# Shaping a nanobody against the helical face of an acylphosphatase

A surface made of helices and an adjoining loop poses a problem of mixed chemistry. Covering its nonpolar atoms releases water and is generally favorable, but covering its polar atoms costs energy unless the binder supplies new partners for them. Here such a surface belongs to an acylphosphatase from Bacteroidota, and the binder is a nanobody, with its variable loops CDR1, CDR2 and CDR3.

Target sequence: MKTVRLIIKGKVQGVFYRATAKDVADLTGVKGWVKNLPDNNVEITATATEETLQKFINWCKQGPPKARVDDVIVEELDLEEFNGFRIIR

Starting nanobody: EVQLVESGGGLVQPGGSLRLSCAASGFTIIKSFMAWFRQAPGKEREGVSGILAAIDHPYYADSVKGRFTISSDNAKNTVYLQMNSLRPEDTAVYYCARNVGPANLDLVPSQFDYWGKGTLVTVSS

Computed backbone of the complex, before any changes:
């Protein structure tokens, strides 16, 4: 189990990114949260197995159909446990 | 322009198999939730199976679980539906569709913005 922070850069707000990320997280077993940042990026904190995180990150690089994902910055964090995956704000 | 072209329909006996293909153009399927729907005469269009191509994650309606397998070939931009152990109640026009934005990854027709013309599957008893 690992915890990562993801910063999703691009045209990623107002395109269902957070709602879709929650659906993908719920389906794959990723726990954590997603929120919009003031700088128009999206931030995700995600806890899962290494294999599941790799699948989740691959989805994040694509995003939903209307998104343009320019970059996904990954930072490993100290392990944190969550109850489910939530959209914040 | 977005296009979805289904193929592989036909007449088959109960217990038989068919493989449907959906060739997509004008977008890449890897960014989409792609799905198969079907519509029998006199019935509403119903979801059959879907796939999140980016992570190769399938969905199935209860009525087809264990008999149908959805897959994608992202390099060919094509979605497949392998249909085994076919039954007369599987008779329908099968449609390929693209989700507009999968806020809830449901097999609900209103969540899909592009549809193919369909391919007829007939399972005669």
């Amino acid at each position: 189990m690992k915890t990562v922070r993801l910063i999703i850069k691009g045209k990623v707000q107002g395109v269902f990114y957070r709602a879709t990320a929650k659906d993908v997280a719920d389906l794959t077993g990723v726990k954590g949260w997603v929120k919009n940042l003031p700088d128009n990026n999206v931030e995700i904190t995600a806890t899962a197995t290494e294999e599941t995180l790799q699948k989740f990150i691959n989805w994040c690089k694509q995003g939903p159909p209307k998104a343009r994902v320019d970059d996904v910055i990954v930072e490993e964090l100290d392990l944190e446990e969550f109850n489910g995956f939530r959209i914040i704000r | 322009e977005v296009q979805l072209v289904e193929s592989g329909g036909g007449l088959v006996q109960p217990g038989g198999s068919l493989r449907l293909s959906c060739a997509a153009s004008g977008f890449t399927i890897i960014k989409s939730f792609m799905a198969w729907f079907r519509q029998a005469p006199g019935k509403e269009r119903e979801g059959v199976s879907g796939i999140l191509a980016a992570i190769d994650h399938p969905y199935y309606a209860d009525s087809v679980k264990g008999r149908f397998t959805i897959s994608s070939d992202n390099a060919k931009n094509t979605v497949y539906l392998q249909m085994n152990s076919l039954r007369p109640e599987d008779t329908a026009v099968y449609y390929c569709a693209r989700n507009v934005g999968p806020a809830n990854l449901d097999l609900v027709p209103s969540q899909f913005d592009y549809w193919g013309k369909g391919t007829l599957v007939t399972v005669s008893s």

All structures and outcomes here are computed predictions, and none is a laboratory measurement. Residues are numbered sequentially along each chain, without an antibody numbering scheme. Each mutant is built on and compared with the working design, the best design up to that point. At first this is the starting nanobody, which cannot be placed reliably on the target.

## CDR3 and CDR1

The Val100→Lys/Gly101→Pro mutant is expected to show binding about on par with the starting nanobody. These mutations add a positive charge to CDR3 and replace its flexible glycine with a residue that restricts the backbone. Neither version has a trustworthy position on the target, so there are no contacts to interpret. The starting sequence remains the working design.

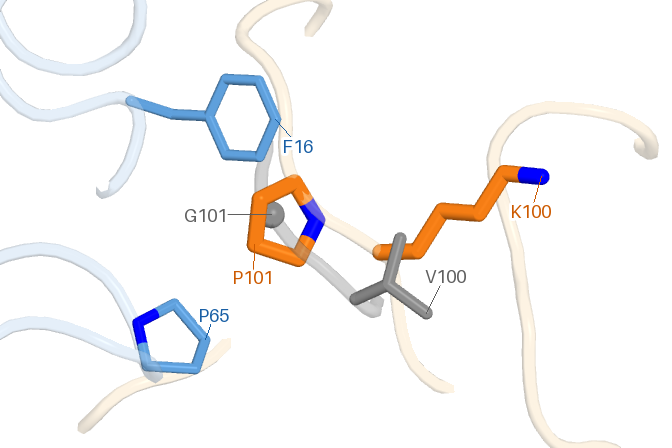
Val100→Lys/Gly101→Pro with target Phe16 and Pro65, showing old side chains in gray, new ones in orange and target residues in blue. Only one of the repeated predictions is pictured each time, with dashes for its possible hydrogen bonds; some don't hold up in repeat predictions, and the text doesn't count them.

If Ile30→Leu/Ser32→Trp is made in CDR1, predicted binding improves. The nanobody now takes up a defined position, with Leu30 against target Gln62 and Trp32 against target Pro65. An indole offers a broad face to a proline ring, which serine cannot do, and this is a plausible source of the gain. Since the mutations arrive together, neither can take sole credit. Both enter the working design.

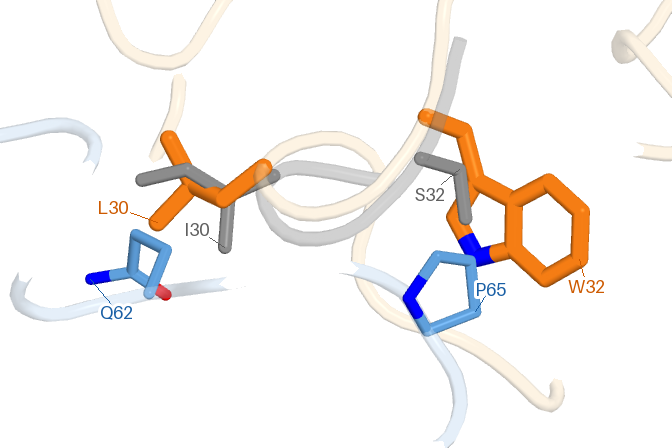
Ile30→Leu/Ser32→Trp with target Gln62 and Pro65.

## CDR2 and the target helices

According to the prediction, Ile55→Leu/His57→Phe makes the nanobody worse at holding the target. In the working design, binder Ile55 rests against target Lys55, and binder His57 against target Leu27. The mutant has no dependable placement. Both new side chains are hydrophobic, so nonpolar character alone seems insufficient here. The pair is discarded.

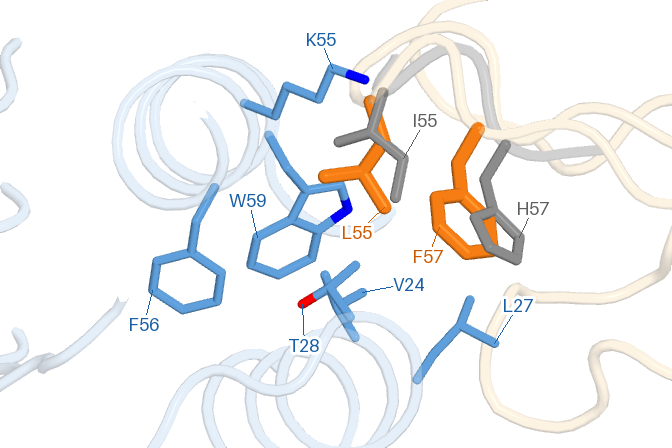
Ile55→Leu/His57→Phe with target residues including Leu27, Lys55 and Trp59.

Once Ile55→Leu is introduced alone, the nanobody again becomes a weaker binder in the prediction. The arrangement that puts binder Ile55 against target Lys55 becomes uncertain even with His57 intact. Isoleucine and leucine have the same atoms but branch at different carbons, which suggests that this spot reads side-chain shape closely. Ile55 stays.

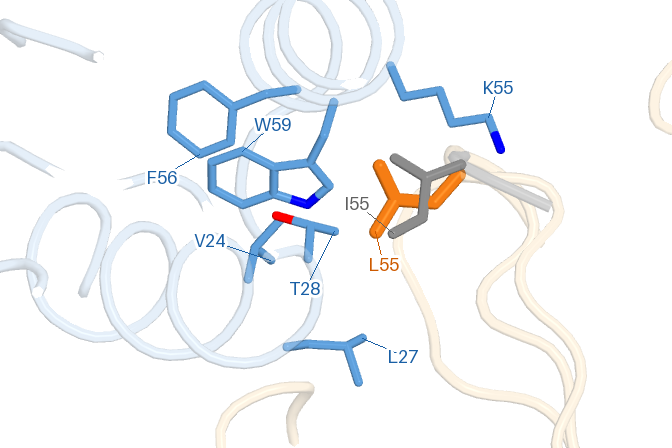
Ile55→Leu with target Val24, Leu27, Thr28, Lys55, Phe56 and Trp59.

## Around target Asp23 and Gln62

The Gly101→Arg/Ala103→Ser mutant is predicted to bind more strongly than the working design. Gly101 has no consistent partner, whereas Arg101 forms a salt bridge with target Asp23. Binder residue 103 stays peripheral, grazing target Thr20 and Asp23 as alanine and target Leu27 as serine. Nearby, binder Val100 gains contact with target Pro65, and binder Pro102 with target Asp23. Pairing a guanidinium with a carboxylate is the most evident explanation, although the arginine is not tested alone. Both mutations are carried forward.

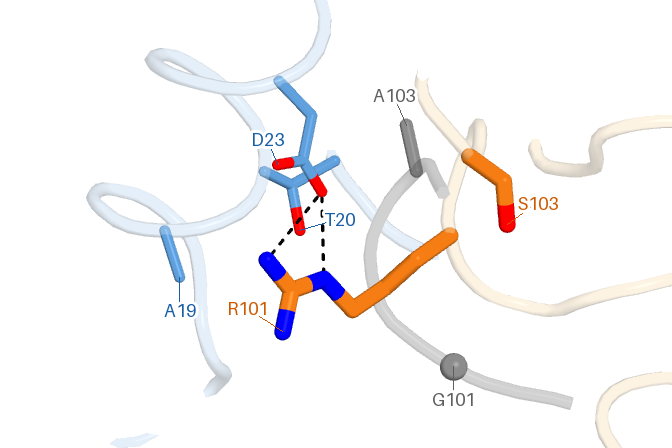
Gly101→Arg/Ala103→Ser with target Ala19, Thr20 and Asp23, the old binder overlaid on the new pose.

If Leu30→Ile/Pro102→Ile is made, binding is expected to be compromised. Binder residue 30 meets target Gln62 in either form. The visible difference is in CDR3, where Pro102 lies against target Asp23 and Leu27 but Ile102 only brushes Asp23. Proline may both fit this surface and hold the loop in a useful shape, though a cost at position 30 cannot be excluded. Neither mutation is kept.

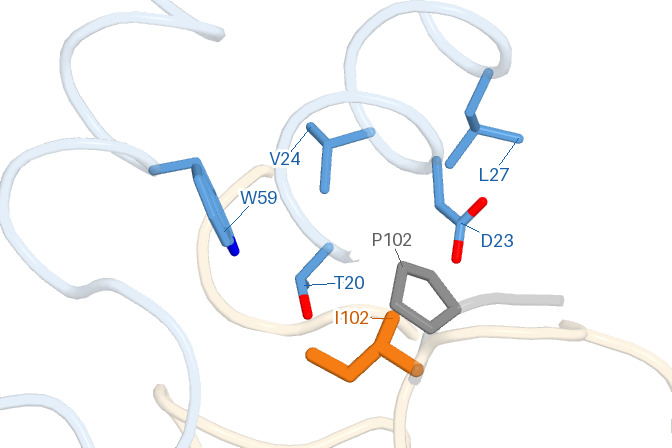
Pro102→Ile with target Thr20, Asp23, Val24, Leu27 and Trp59.

According to the prediction, Ala54→Pro makes the nanobody better at holding the target. Ala54 in CDR2 touches target Trp59, and proline keeps that contact while also reaching target Gln62. Binder Ile55 trades target Trp59 for Val24, and binder Pro102 picks up target Thr20. This gain belongs to a single mutation, perhaps because the ring presents more nonpolar surface to the indole while stiffening CDR2. Pro54 joins the working design.

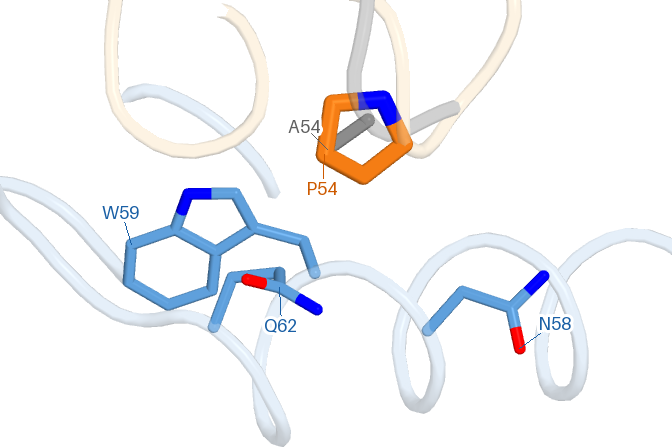
Ala54→Pro with target Asn58, Trp59 and Gln62.

Once Leu30→Phe/Ser103→Leu is introduced, modelled binding becomes much weaker. Phe30 still meets target Gln62, and Leu103 lies against target Thr20 and Val24, where Ser103 now has no lasting contact. The contacts therefore do not explain the loss. The larger side chains may strain the fit, and touching more of the target need not mean fitting it better. The working design is unchanged.

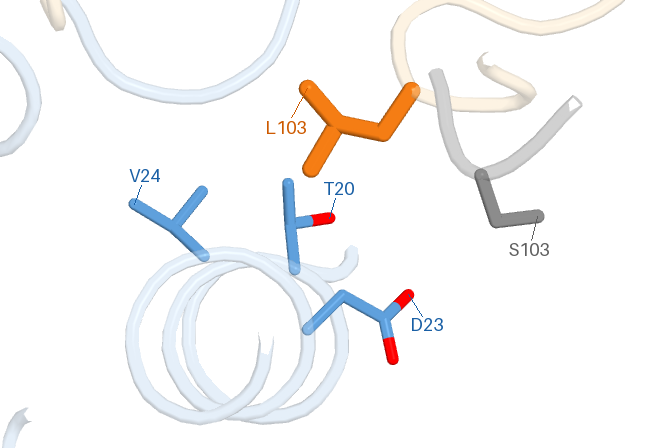
Ser103→Leu with target Thr20, Asp23 and Val24, the old binder overlaid on the new pose.

## The target loop and the neighboring helical surface

The Lys31→Arg/Pro102→Ile mutant is expected to bind far more weakly than the working design. Binder Lys31 hydrogen-bonds to the backbone of target Gln62, Pro64 and Ala67 and lies along target Pro64 and Pro65, while binder Pro102 covers target Thr20, Asp23 and Leu27. The mutant cannot be positioned reliably. Lysine's compact ammonium group may suit a cluster of backbone carbonyls better than arginine's wide, flat tip. However, Pro102→Ile also appears in an earlier unfavorable pair, so the blame cannot be assigned to arginine alone. Both mutations are dropped.

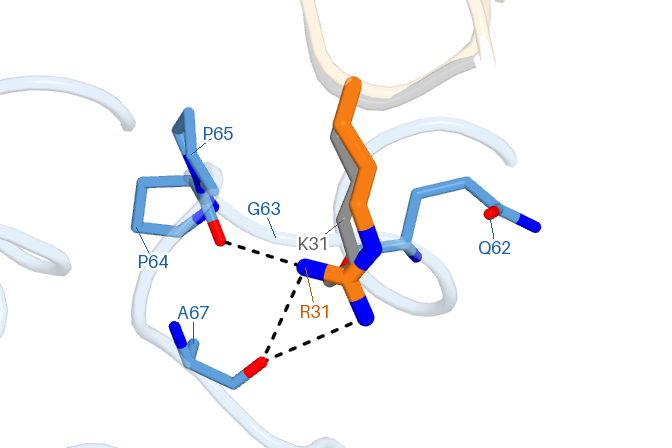
Lys31→Arg with target Gln62, Gly63, Pro64, Pro65 and Ala67.

If Pro102→Ala/Ser103→Arg is made, predicted binding suffers. Ala102 loses proline's contact with target Asp23 and Leu27 and only skims target Thr20. Arg103, replacing a serine with no regular partner, just reaches target Asp23. An extra positive charge near that aspartate yields no new salt bridge, and the lost proline packing is again a plausible cost. The pair is set aside.

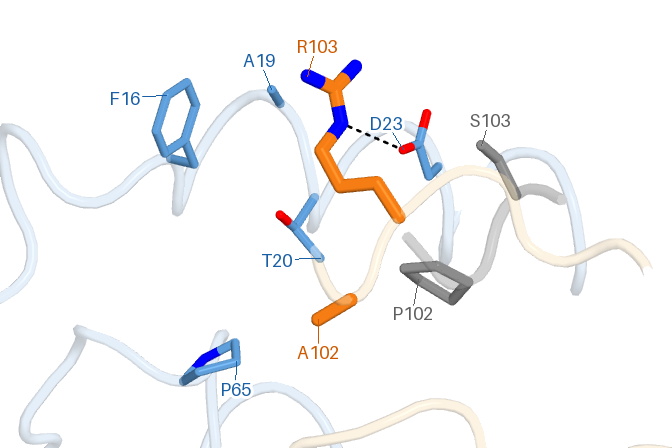
Pro102→Ala/Ser103→Arg with target residues including Thr20, Asp23 and Pro65, the old binder overlaid on the new pose.

According to the prediction, Leu52→Glu/Ile55→Val makes the nanobody much worse at holding the target. Beforehand, Leu52 lightly touches target Val24 and Trp59, and Ile55 nestles against target Val24, Thr28 and Lys55. Afterward there is no well-defined complex. Glutamate would bring a charge to a largely nonpolar patch, while valine keeps isoleucine's branching but has less reach. Either could matter, and neither is retained.

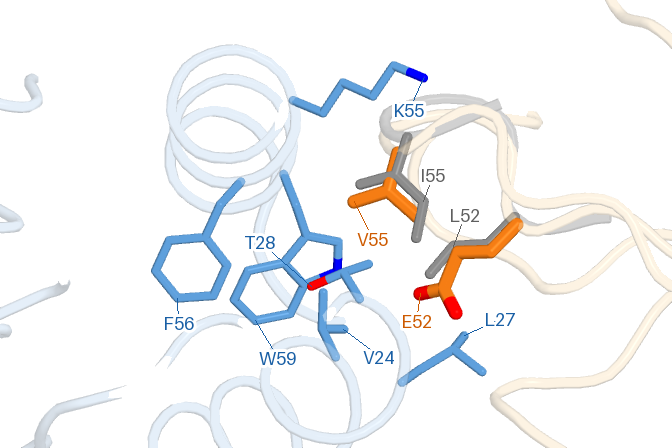
Leu52→Glu/Ile55→Val with target residues including Val24, Thr28, Lys55 and Trp59.

## Around target Leu27

Once Pro102→Tyr/Leu105→Tyr is introduced, the nanobody is predicted to become a weaker binder. Tyr102 keeps contact with target Thr20 and both touches and hydrogen-bonds to target Trp59, but it gives up target Asp23 and Leu27. Tyr105 meets target Leu27 as leucine does, while binder Val100 loses target Pro65. The new hydrogen bond apparently fails to repay the disturbance to CDR3, and the mutant is not kept.

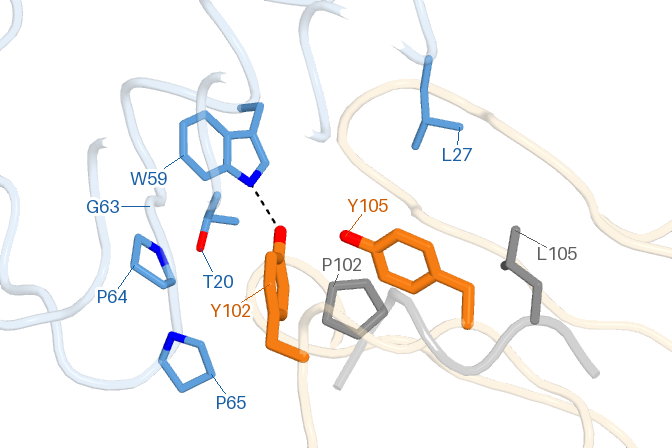
Pro102→Tyr/Leu105→Tyr with target residues including Thr20, Leu27, Trp59 and Pro65, the old binder overlaid on the new pose.

The Leu105→Ala mutant is expected to show stronger binding than the working design. Leu105 leans on target Leu27, whereas alanine has no persistent contact. Elsewhere, binder Pro54 gains target Asn58 and binder Pro102 loses target Thr20. These exchanges offer no clear explanation. One possibility, compatible with the tyrosine mutant too, is that a small residue at 105 lets the loops settle more comfortably. Ala105 is carried forward.

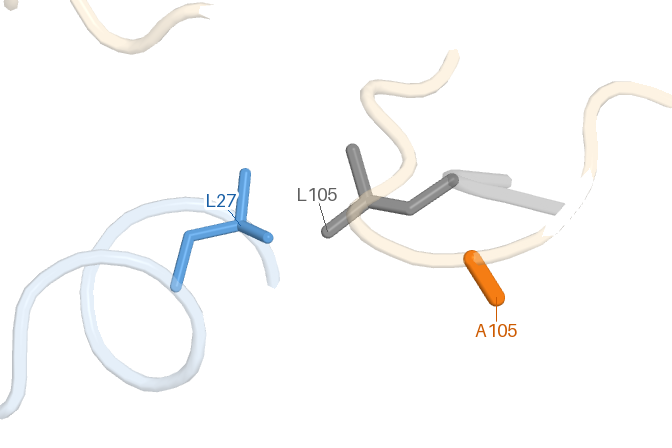
Leu105→Ala with target Leu27.

If Trp32→Ile/Asn104→Val is made, computed binding is severely compromised. Ile32 keeps only a glancing contact with target Pro65, against which tryptophan sits firmly. Val104 fails to maintain asparagine's contact with target Leu27, despite being more hydrophobic. Losing packing in CDR1 and CDR3 at once may account for the size of the drop. Trp32 and Asn104 stay.

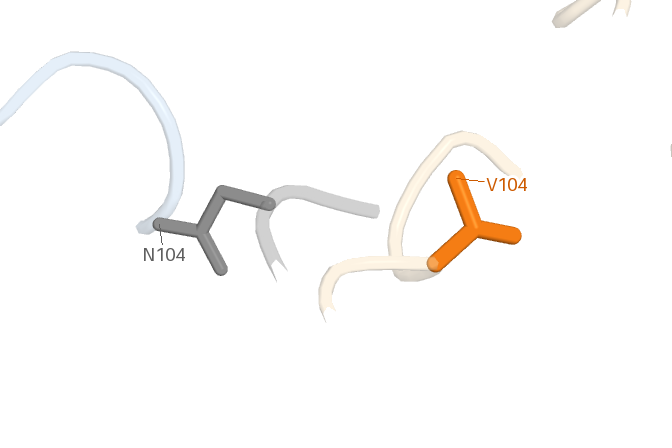
Asn104→Val, with the old binder overlaid on the new pose and no target residue near enough to draw.

## CDR2 and the residues facing target Pro65

According to the prediction, Pro58→Ala leaves the nanobody about as good at holding the target as before. Neither side chain at this CDR2 position engages the target consistently, which fits the neutral result. Binder Ile55 gains contact with target Leu27 to no evident benefit. The working design keeps Pro58.

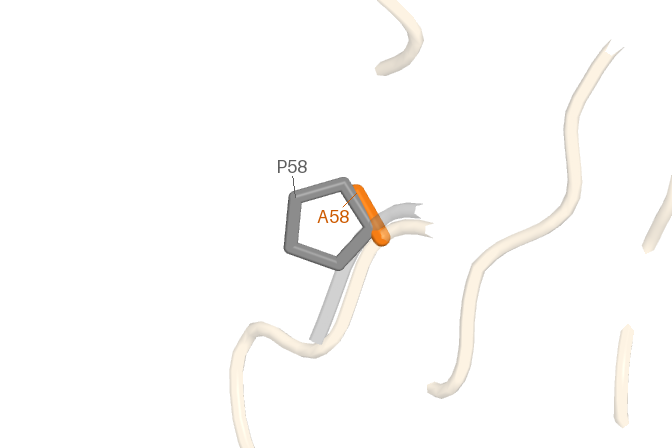
Binder Pro58→Ala, with no target residue near enough to draw.

Once Leu30→Thr/Trp32→Ser is introduced, the nanobody is predicted to become a far weaker binder. Small polar side chains replace those that rest on target Gln62 and Pro65, and the placement on the target becomes unreliable. Both mutants that remove Trp32 thus fare very poorly. This supports a role for its aromatic face, although each carries a second mutation. The pair is rejected.

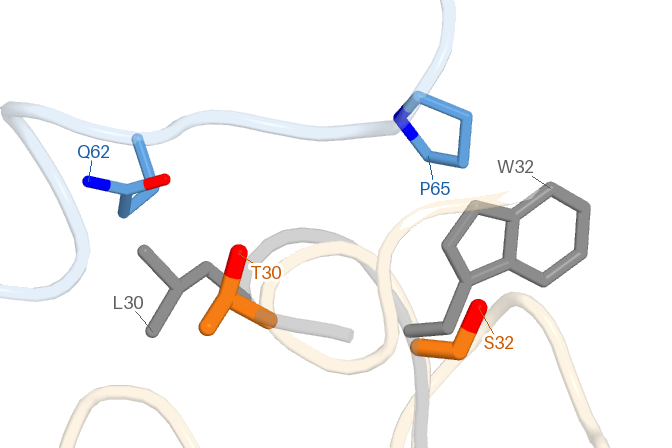
Leu30→Thr/Trp32→Ser with target Gln62 and Pro65.

The Leu52→Ala/Asn104→Gly mutant is expected to show much weaker binding than the working design. Leu52's light contact with target Val24 and Trp59 disappears, as does Asn104's firmer contact with target Leu27, and both new residues merely graze Leu27. The effects spread through the binder: Pro54 loses target Asn58, Val100 loses target Pro65, and Ile55 exchanges target Thr28 for Trp59. The original side chains may help brace the loops, and both are retained.

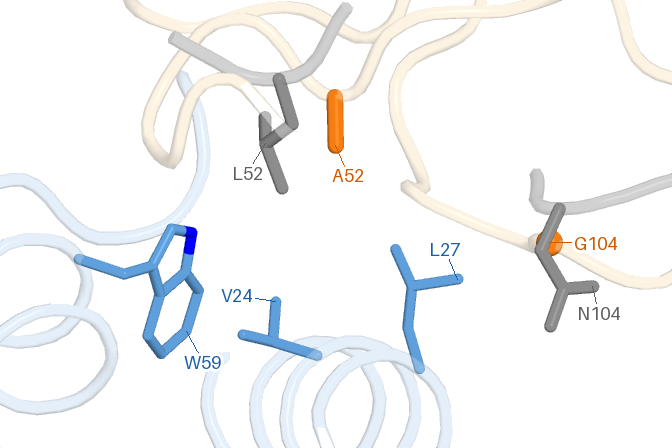
Leu52→Ala/Asn104→Gly with target Val24, Leu27 and Trp59.

If Val100→Ala/Asp106→Glu is made, binding is predicted to improve. Ala100 touches target Pro65 as valine does, so the larger side chain is not required for that contact. Binder residue 106 keeps its negative charge and has no stable target partner in either form. The contacts reveal neither the reason for the gain nor which mutation supplies it. Both enter the working design.

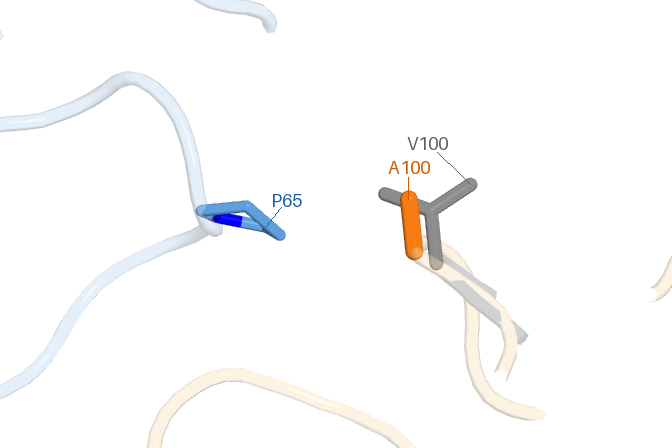
Val100→Ala with target Pro65.

According to the prediction, Lys31→Leu/Pro54→Val makes the nanobody far worse at holding the target. Leucine's side chain cannot donate the hydrogen bonds that Lys31 makes to the backbone of target Gln62, Pro64 and Ala67. Valine lacks the ring that Pro54 sets against target Asn58 and Trp59. No credible placement remains, and either change could be responsible. Neither is adopted.

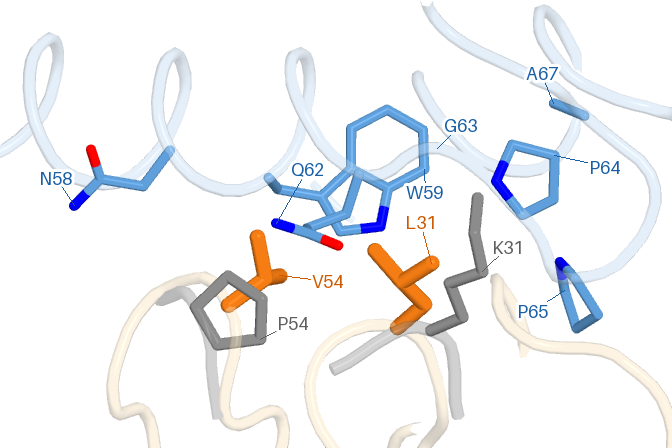
Lys31→Leu/Pro54→Val with target residues including Asn58, Trp59, Gln62, Pro64 and Ala67, the mutant overlaid on the earlier design's pose.

## The whole interface

The best design overall is the one produced by Val100→Ala/Asp106→Glu. Relative to the start it carries Ile30→Leu/Ser32→Trp/Ala54→Pro/Val100→Ala/Gly101→Arg/Ala103→Ser/Leu105→Ala/Asp106→Glu. Its predicted binding is far better than that of the starting nanobody, and its interface is modelled with confidence.

Final sequence: EVQLVESGGGLVQPGGSLRLSCAASGFTILKWFMAWFRQAPGKEREGVSGILAPIDHPYYADSVKGRFTISSDNAKNTVYLQMNSLRPEDTAVYYCARNARPSNAELVPSQFDYWGKGTLVTVSS

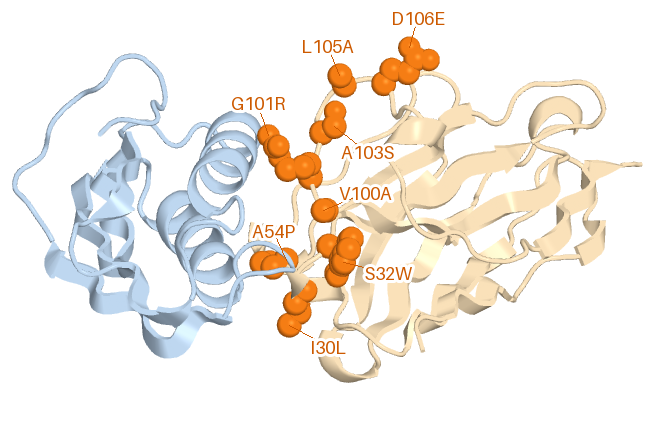
The whole final complex, with the target in pale blue, the binder in pale orange and side chains that differ from the start as orange spheres.

In CDR1, the predictions favor a lysine at 31 to donate hydrogen bonds to the backbone of target Gln62, Pro64 and Ala67. Flanking it are a leucine at 30 against target Gln62 and a broad aromatic, Trp32, against target Pro65.

In CDR2, they favor nonpolar side chains of particular shapes. Leu52 and Pro54 meet target Trp59, with the proline also reaching target Asn58, and Ile55 fits against target Val24, Thr28 and Lys55.

In CDR3, they favor a small Ala100 beside target Pro65, Arg101 paired with target Asp23, a rigid Pro102 against target Asp23 and Leu27, and Asn104 against that same leucine. Positions 103 and 105 do best with small side chains. The preferences at binder positions 54, 55 and 105 rest on single mutations, while the others are inferred from pairs.

The predictions disfavor mutants that replace the binder's Lys31, Trp32, Pro102 or Asn104, reshape Ile55, charge or shorten Leu52, or add bulk at 30, 103 or 105. On this surface they favor precise shape and well-placed polar partners over simply adding hydrophobic contact.